# Mutating a minibinder against an antirestriction protein

The target was an antirestriction protein from Enterobacterales.

Target sequence: MNSTMISMQPVCYAAIYVEFFHNRAHVDELFRYWADELSDDYCGGSRHNRATGNPKWEGRRLSNGGFYLTPMSRLTYQVSVAGNGYEGIMTAEAFGITLSLFALCHIAERTEDDQDIHLYHALRNYAREHSESMEIMAAID

Starting minibinder sequence: MERLSRREARRLLREAFETGDEERALKVIEALARQYSPEGGEFSLYRVRKHLPLDIFIEALRALRARRRQ

A model of the two together, with the target as the first chain:
């Protein structure tokens, strides 16, 4: 019998916000912060984005209880990670997973809530099964 | 403690966590924090976050919280 594969269900951003963060406002800031830190192709917090509209974000619910958020402004993003020197091009989905892993680590540090550590692991397990796992795992190494 | 490369820090921390030697892991984290901190700064995981693999950072966070509860 094959092990259970982690499935992904697209959901709206608001569903993730209510379900996983109970309307805590700082969640948006950290996901947008990491999108901006990891890719110059993302412009979500700039004055330009505010003038032309914010990029849409979509949610992804995982069958193992995890989630991630994905900006949908581009099909691909150039990703750079200063701490380990990673450079690469990711699809929007892989970029969303990557930035969400960074955001969840940041959230876990701030909230002192072990549930955020569990959310990190759930997403990391999905990242290992993803078709772009080599890029994602290199970026977070 | 001598300066640690990312590769050496990763190896020492993985070994310590895999064997359950959390005290050794925390000593490595403290040394690494001093390595990346301004002179005499307070210990803080945020100063090392960008220099650690995320998996290692999460395990360090879990270990620090376990120590506080004891």

All structures and outcomes here were predicted by computation, not measured, and real binding may differ.

## Round 1: P53L/L61Q

P53L/L61Q ranked far below the starting design, which remained the parent sequence, the best so far. Binder P53 had rested against target D141, and binder L61 against target A108, E109 and I117. The variant could not be placed reliably. Losing proline's rigidity in a loop, or putting a polar amide against a largely nonpolar patch, may have been responsible.

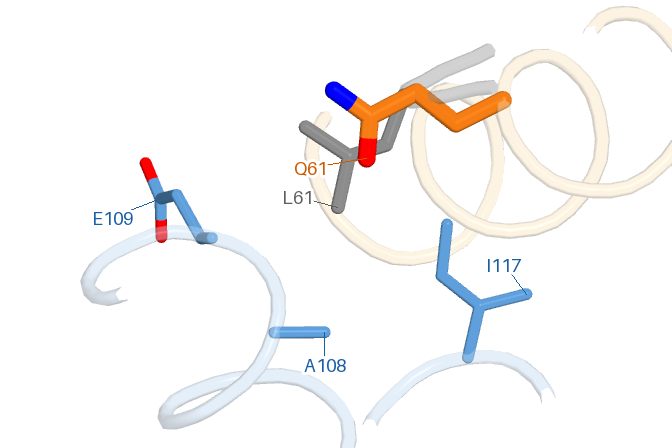
L61Q beside target A108, E109 and I117, with the variant laid onto the earlier pose (old side chain gray, new orange, target residues blue). These views use one predicted model apiece and draw its polar contacts as dashes; the description keeps to bonds found in a majority of the models.

## Round 2: L45K/I58V

With L45K/I58V, predicted binding was reduced, and the pair was dropped. Binder L45 had only grazed target E109, whereas binder I58 had packed against target C105, I117 and Y120. The new binding position was uncertain. Valine is one carbon shorter than isoleucine and might have filled that space less well.

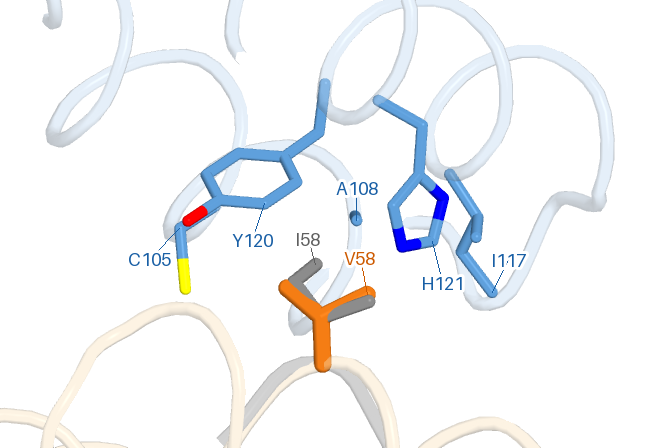
I58V near target C105, I117 and Y120.

## Round 3: Y46L/P53V

Y46L/P53V ranked much lower and was discarded. Binder Y46 had hydrogen-bonded to target E109 through its backbone, which leucine could in principle also do. No dependable pose emerged, as in the earlier round that replaced binder P53, casting suspicion on the loss of proline next to target D141.

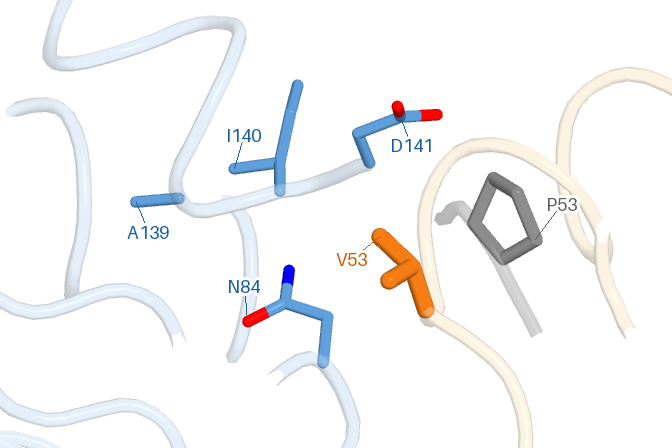
P53V near target I140 and D141, with the variant laid onto the earlier pose.

## Round 4: R62K/R65E

The modelled interaction became far weaker with R62K/R65E, so the parent sequence stayed. Binder R62 had been marginal, but binder R65 had formed a salt bridge with target D114, packed against E112 and hydrogen-bonded to the A108 backbone. The variant had no trustworthy placement. A glutamate facing those acidic residues would plausibly be repelled.

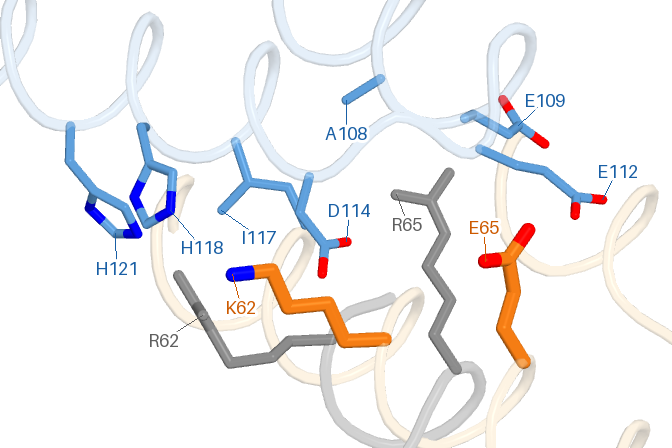
R65E and R62K near target E112, D114 and I117, with the variant laid onto the earlier pose.

## Round 5: R65Y/R69Q

R65Y/R69Q left predicted binding about the same and was not adopted. Both binder arginines gave up their salt bridges to target D114. Binder Y65, however, kept the hydrogen bond to the target's A108 backbone and lay against E112 and I117. The ring's packing may have offset the lost charge pairing.

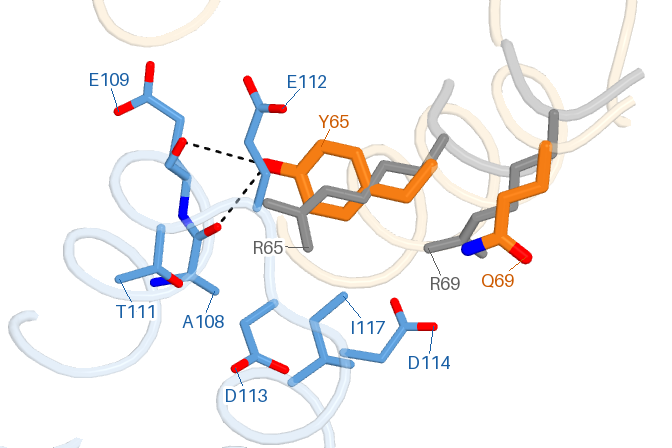
R65Y and R69Q near target A108, E112, D114 and I117.

## Round 6: Y46E/R65K

Y46E/R65K ranked higher and became the parent sequence. Binder K65 retained the salt bridge to target D114, while its hydrogen bond moved from the target's A108 backbone to that of E112. Binder E46 lost the backbone hydrogen bond to target E109. Elsewhere, binder L61 gained contact with target E112, and binder I58 lost contact with target I117. Lysine may have fitted this acidic loop better, but neither mutation was tested alone.

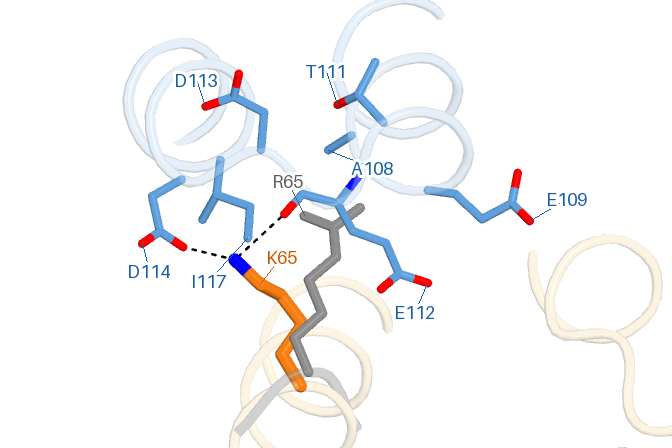
R65K near target A108, E112 and D114.

## Round 7: R10Y/R69H

R10Y/R69H was expected to be a weaker binder and was set aside. Binder R10 and R69 had formed salt bridges with target D141 and D114, respectively, and neither replacement held a lasting contact. A new hydrogen bond from binder E59 to target H121 apparently did not compensate. Since R69 had been replaced without net cost in round 5, position 10 was the likelier cause.

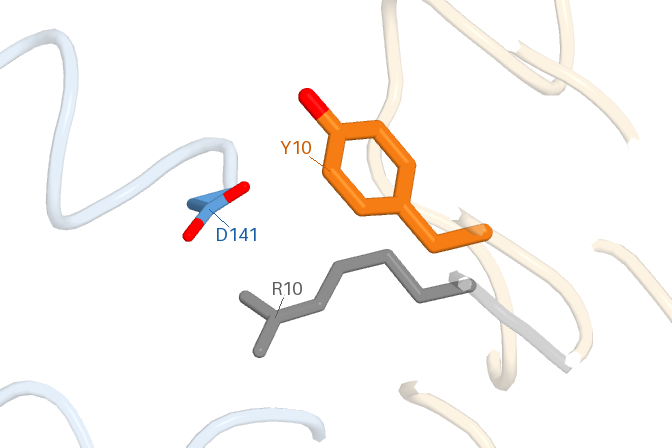
R10Y near target D141.

## Round 8: L45M/E46D

L45M/E46D ranked level with the parent sequence, which was retained. Binder M45 packed against target E109, and binder D46 restored the backbone hydrogen bond to it, although this brought like charges together. Binder R49 lost its hydrogen bond to target H106, and binder L61 lost its packing on target E112 and I117. Gains and losses seemed to cancel.

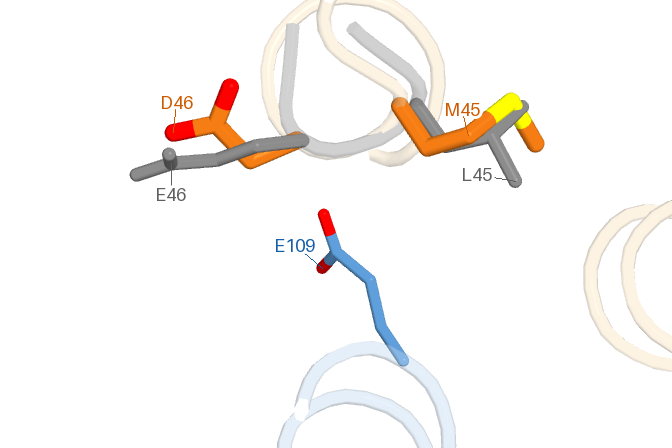
L45M and E46D beside target E109.

## Round 9: R49T/P53Y

Predicted binding fell sharply with R49T/P53Y, and neither mutation was kept. Binder R49 had lain along target C105 and H106, hydrogen-bonded to H106 and formed a salt bridge with E109. Short, neutral threonine could hardly do all that. The variant's pose was unreliable, but binder P53 had also been replaced, so the causes could not be separated.

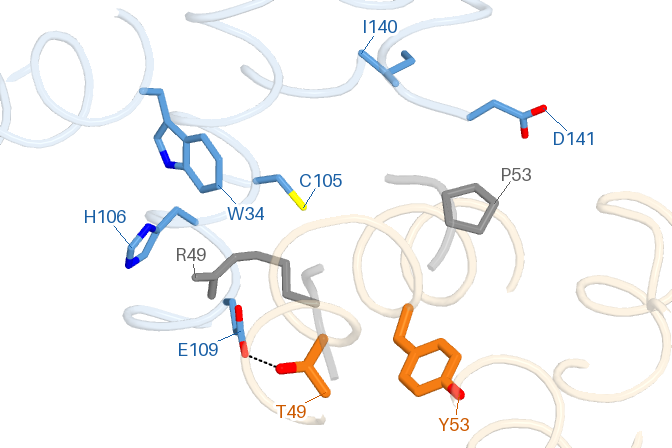
R49T and P53Y near target C105, H106, E109 and D141.

## Round 10: R10K/R34K

R10K/R34K strengthened the modelled interaction, and both mutations entered the parent sequence. Binder K10 preserved the salt bridge to target D141, consistent with a preference for positive charge there. Binder position 34 made no stable target contact before or after. The contacts did not explain the gain.

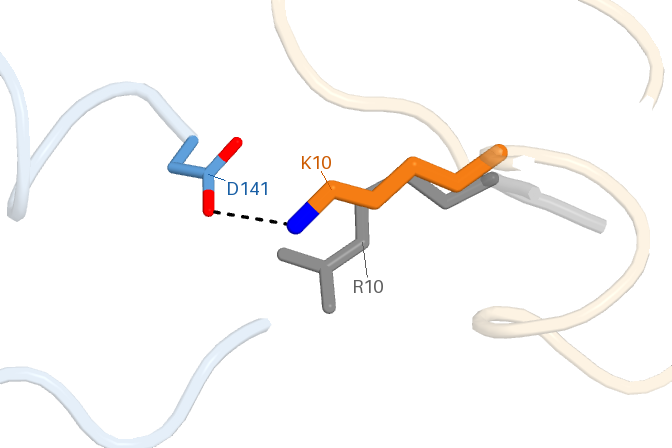
R10K beside target D141.

## Round 11: E59D/R62Q

With E59D/R62Q, the ranking was essentially unchanged, and the parent sequence stood. Binder Q62 packed against target I117, where arginine had held no steady contact. Binder D59 lost the glutamate's faint touch on target H121. These small changes brought no net benefit.

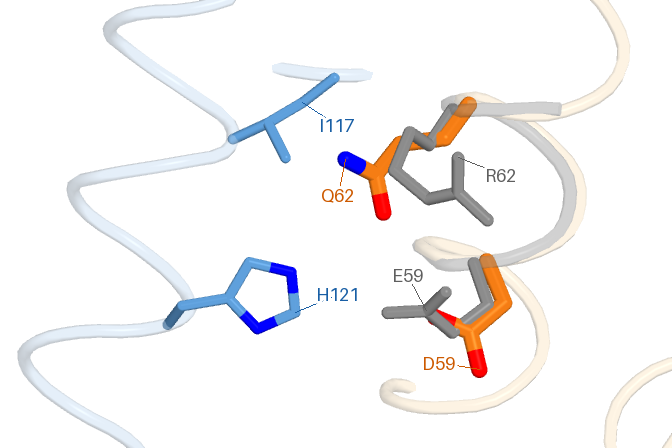
R62Q and E59D near target I117 and H121.

## Round 12: L54P/I58M

L54P/I58M ranked far worse and was rejected. Binder L54 had nestled among target L101, F102, C105, Y120 and I140, with a backbone-to-backbone hydrogen bond to I140. Proline, which has no backbone NH to donate, lost that bond and the L101 contact. Binder M58 reached target A108 and I117 but left H121. The missing hydrogen bond offered a plausible explanation.

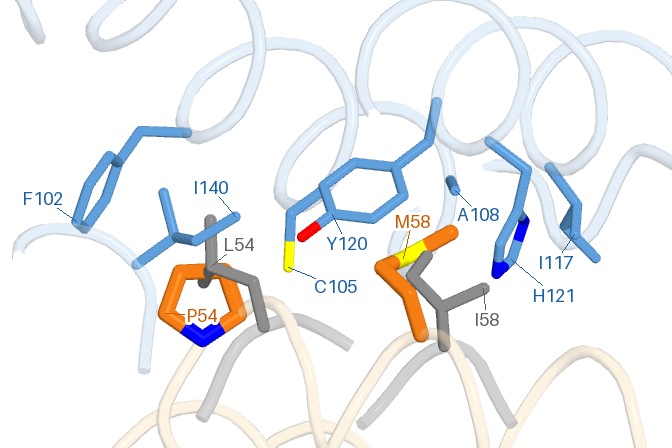
L54P and I58M among target F102, C105, I117, Y120 and I140.

## Round 13: E30R/I58V

E30R/I58V made the modelled interaction much weaker and was not carried forward. Binder position 30 stayed clear of the target, and binder V58 touched the same target residues as isoleucine: C105, Y120 and H121. However, binder R49 lost its packing on target C105 and its hydrogen bond to H106. Either mutation might have disturbed the fit indirectly.

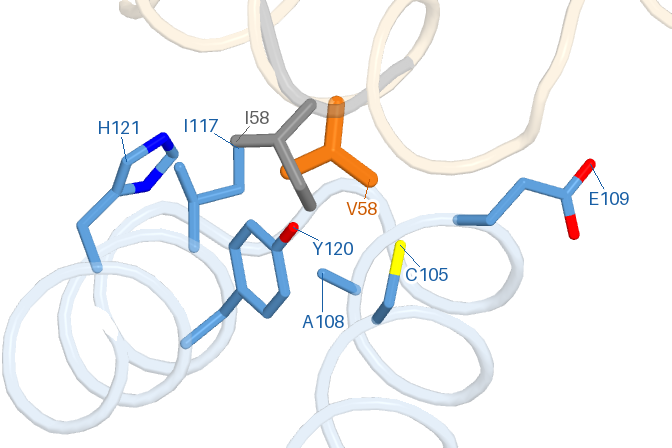
I58V near target C105, Y120 and H121.

## Round 14: K65Q/R69Y

K65Q/R69Y was expected to bind far more weakly, leaving the parent sequence in place. Binder K65 had engaged target E112, D114 and I117, while binder R69 had only brushed D114. The variant adopted a different pose, with binder Q65 skimming target E29 and R50, and binder Y69 against target S46 and R47. Glutamine offered neither lysine's charge nor the broad ring tried in round 5, which may have loosened the original site.

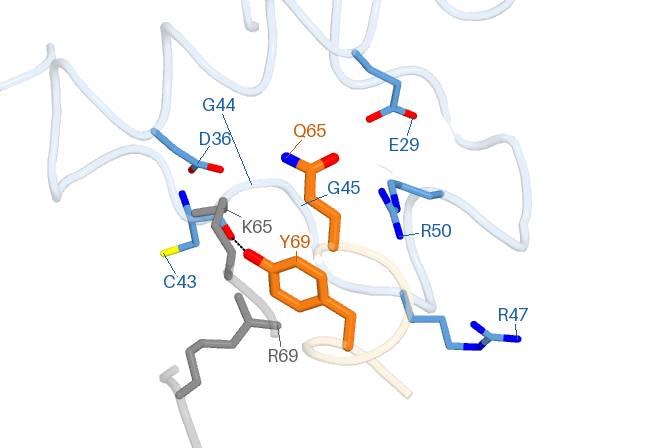
K65Q and R69Y near target E29, R47 and R50, with the old binder laid onto the new pose.

## Round 15: A33I/R62Q

Predicted binding improved with A33I/R62Q, which became the parent sequence. Binder Q62 packed against target I117 and hydrogen-bonded to H121, where arginine had made no lasting contact. Binder position 33 remained off the interface. R62Q had brought neither this hydrogen bond nor a gain alongside E59D in round 11, so its effect may have depended on its partner, or I33 may have helped within the binder's fold.

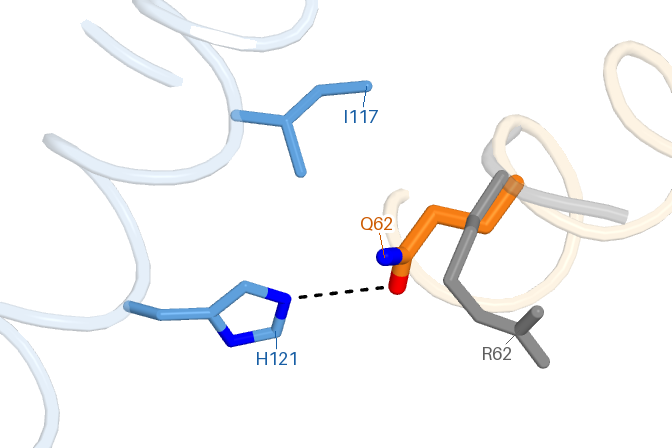
R62Q beside target I117 and H121.

## Round 16: L54P/I58V

L54P/I58V ranked lower and was not retained. Binder P54 again lacked leucine's contact with target L101 and its backbone hydrogen bond to I140. Binder V58 kept isoleucine's neighbors, and binder D55 gained packing against target Y120, which apparently fell short of making up the loss.

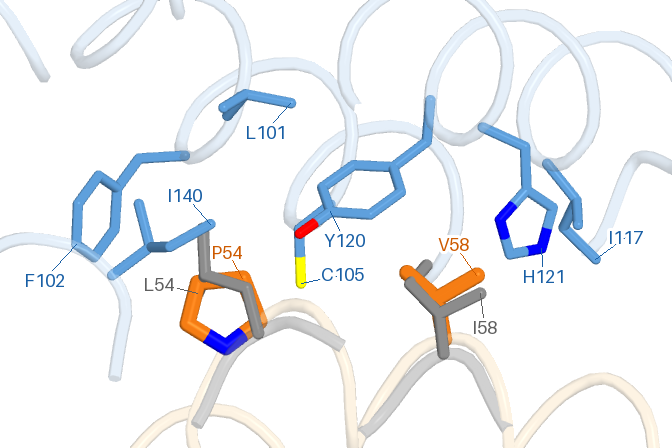
L54P and I58V among target L101, F102, Y120 and I140.

## Round 17: A25V/L54P

The ranking dropped steeply with A25V/L54P, so the parent sequence was kept. Binder position 25 had no steady target contact in either form, while binder P54 once more lost the ties to target L101 and the I140 backbone. This recurring loss pointed toward the proline, though the contacts did not explain why the drop exceeded that of round 16.

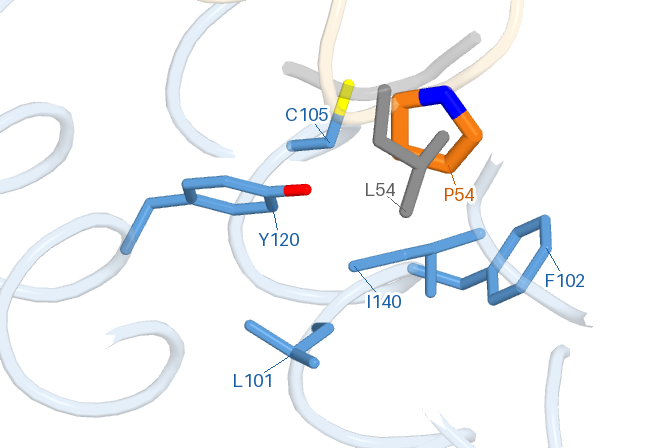
L54P near target L101, F102, C105, Y120 and I140.

## Round 18: I58V/E59D

I58V/E59D weakened the modelled interaction and was discarded. Binder V58 stayed against target C105 and Y120 but traded H121 for I117. Binder D59 only grazed target H121, and binder Q62 lost its hydrogen bond to that histidine. As in round 11, the bond was absent with D59 present, so either mutation could have contributed.

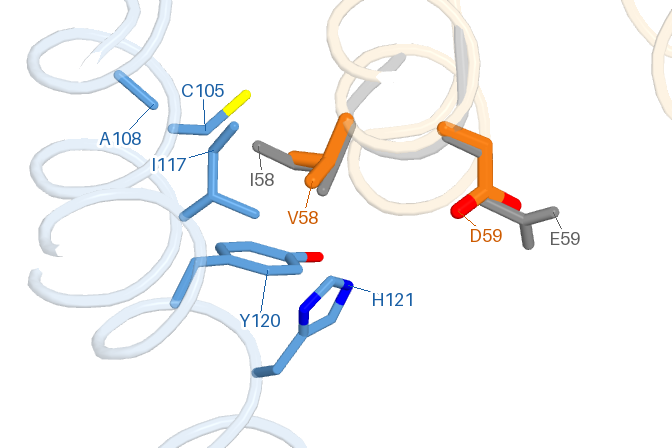
I58V and E59D near target C105, I117, Y120 and H121.

## The resulting design

The best design came from round 15 and carried R10K/A33I/R34K/Y46E/R62Q/R65K. It ranked far above the starting design, and its interface was predicted with confidence.

Final sequence: MERLSRREAKRLLREAFETGDEERALKVIEALIKQYSPEGGEFSLERVRKHLPLDIFIEALQALKARRRQ

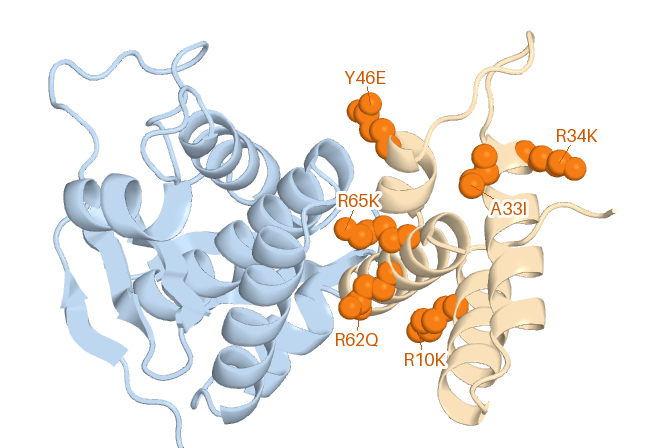
The whole final complex, with the target pale blue, the binder pale orange and side chains that differ from the start as orange spheres.

## What this target wants

The predictions favored a hydrophobic center supplied by the binder's fourth helix. Binder L54, F57, I58 and L61 together covered target L101, F102, C105, A108, I117, Y120 and I140. Position 54 appeared to need both a nonpolar side chain and a free backbone NH for target I140. Every variant with proline at 54, or valine or methionine at 58, ranked lower, as did every replacement of binder P53. These mutations always came paired with another, but the repeated pattern argued against them.

Around that center, the predictions favored positive side chains facing the target's acidic residues: binder K10 and R14 at D141, R49 at E109, K65 at D114 and R68 at E112. Binder D55 supplied the opposite charge for target R124 and hydrogen-bonded to Y120, while binder Q62 offered an amide to target H121. Tyrosine at binder position 65 was tolerated in one pairing, whereas variants with glutamate or glutamine there fared much worse. The modelled results advised against uncharged replacements at binder positions 10 and 49, a polar residue at 61, and negative charge facing the target's E112 and D114.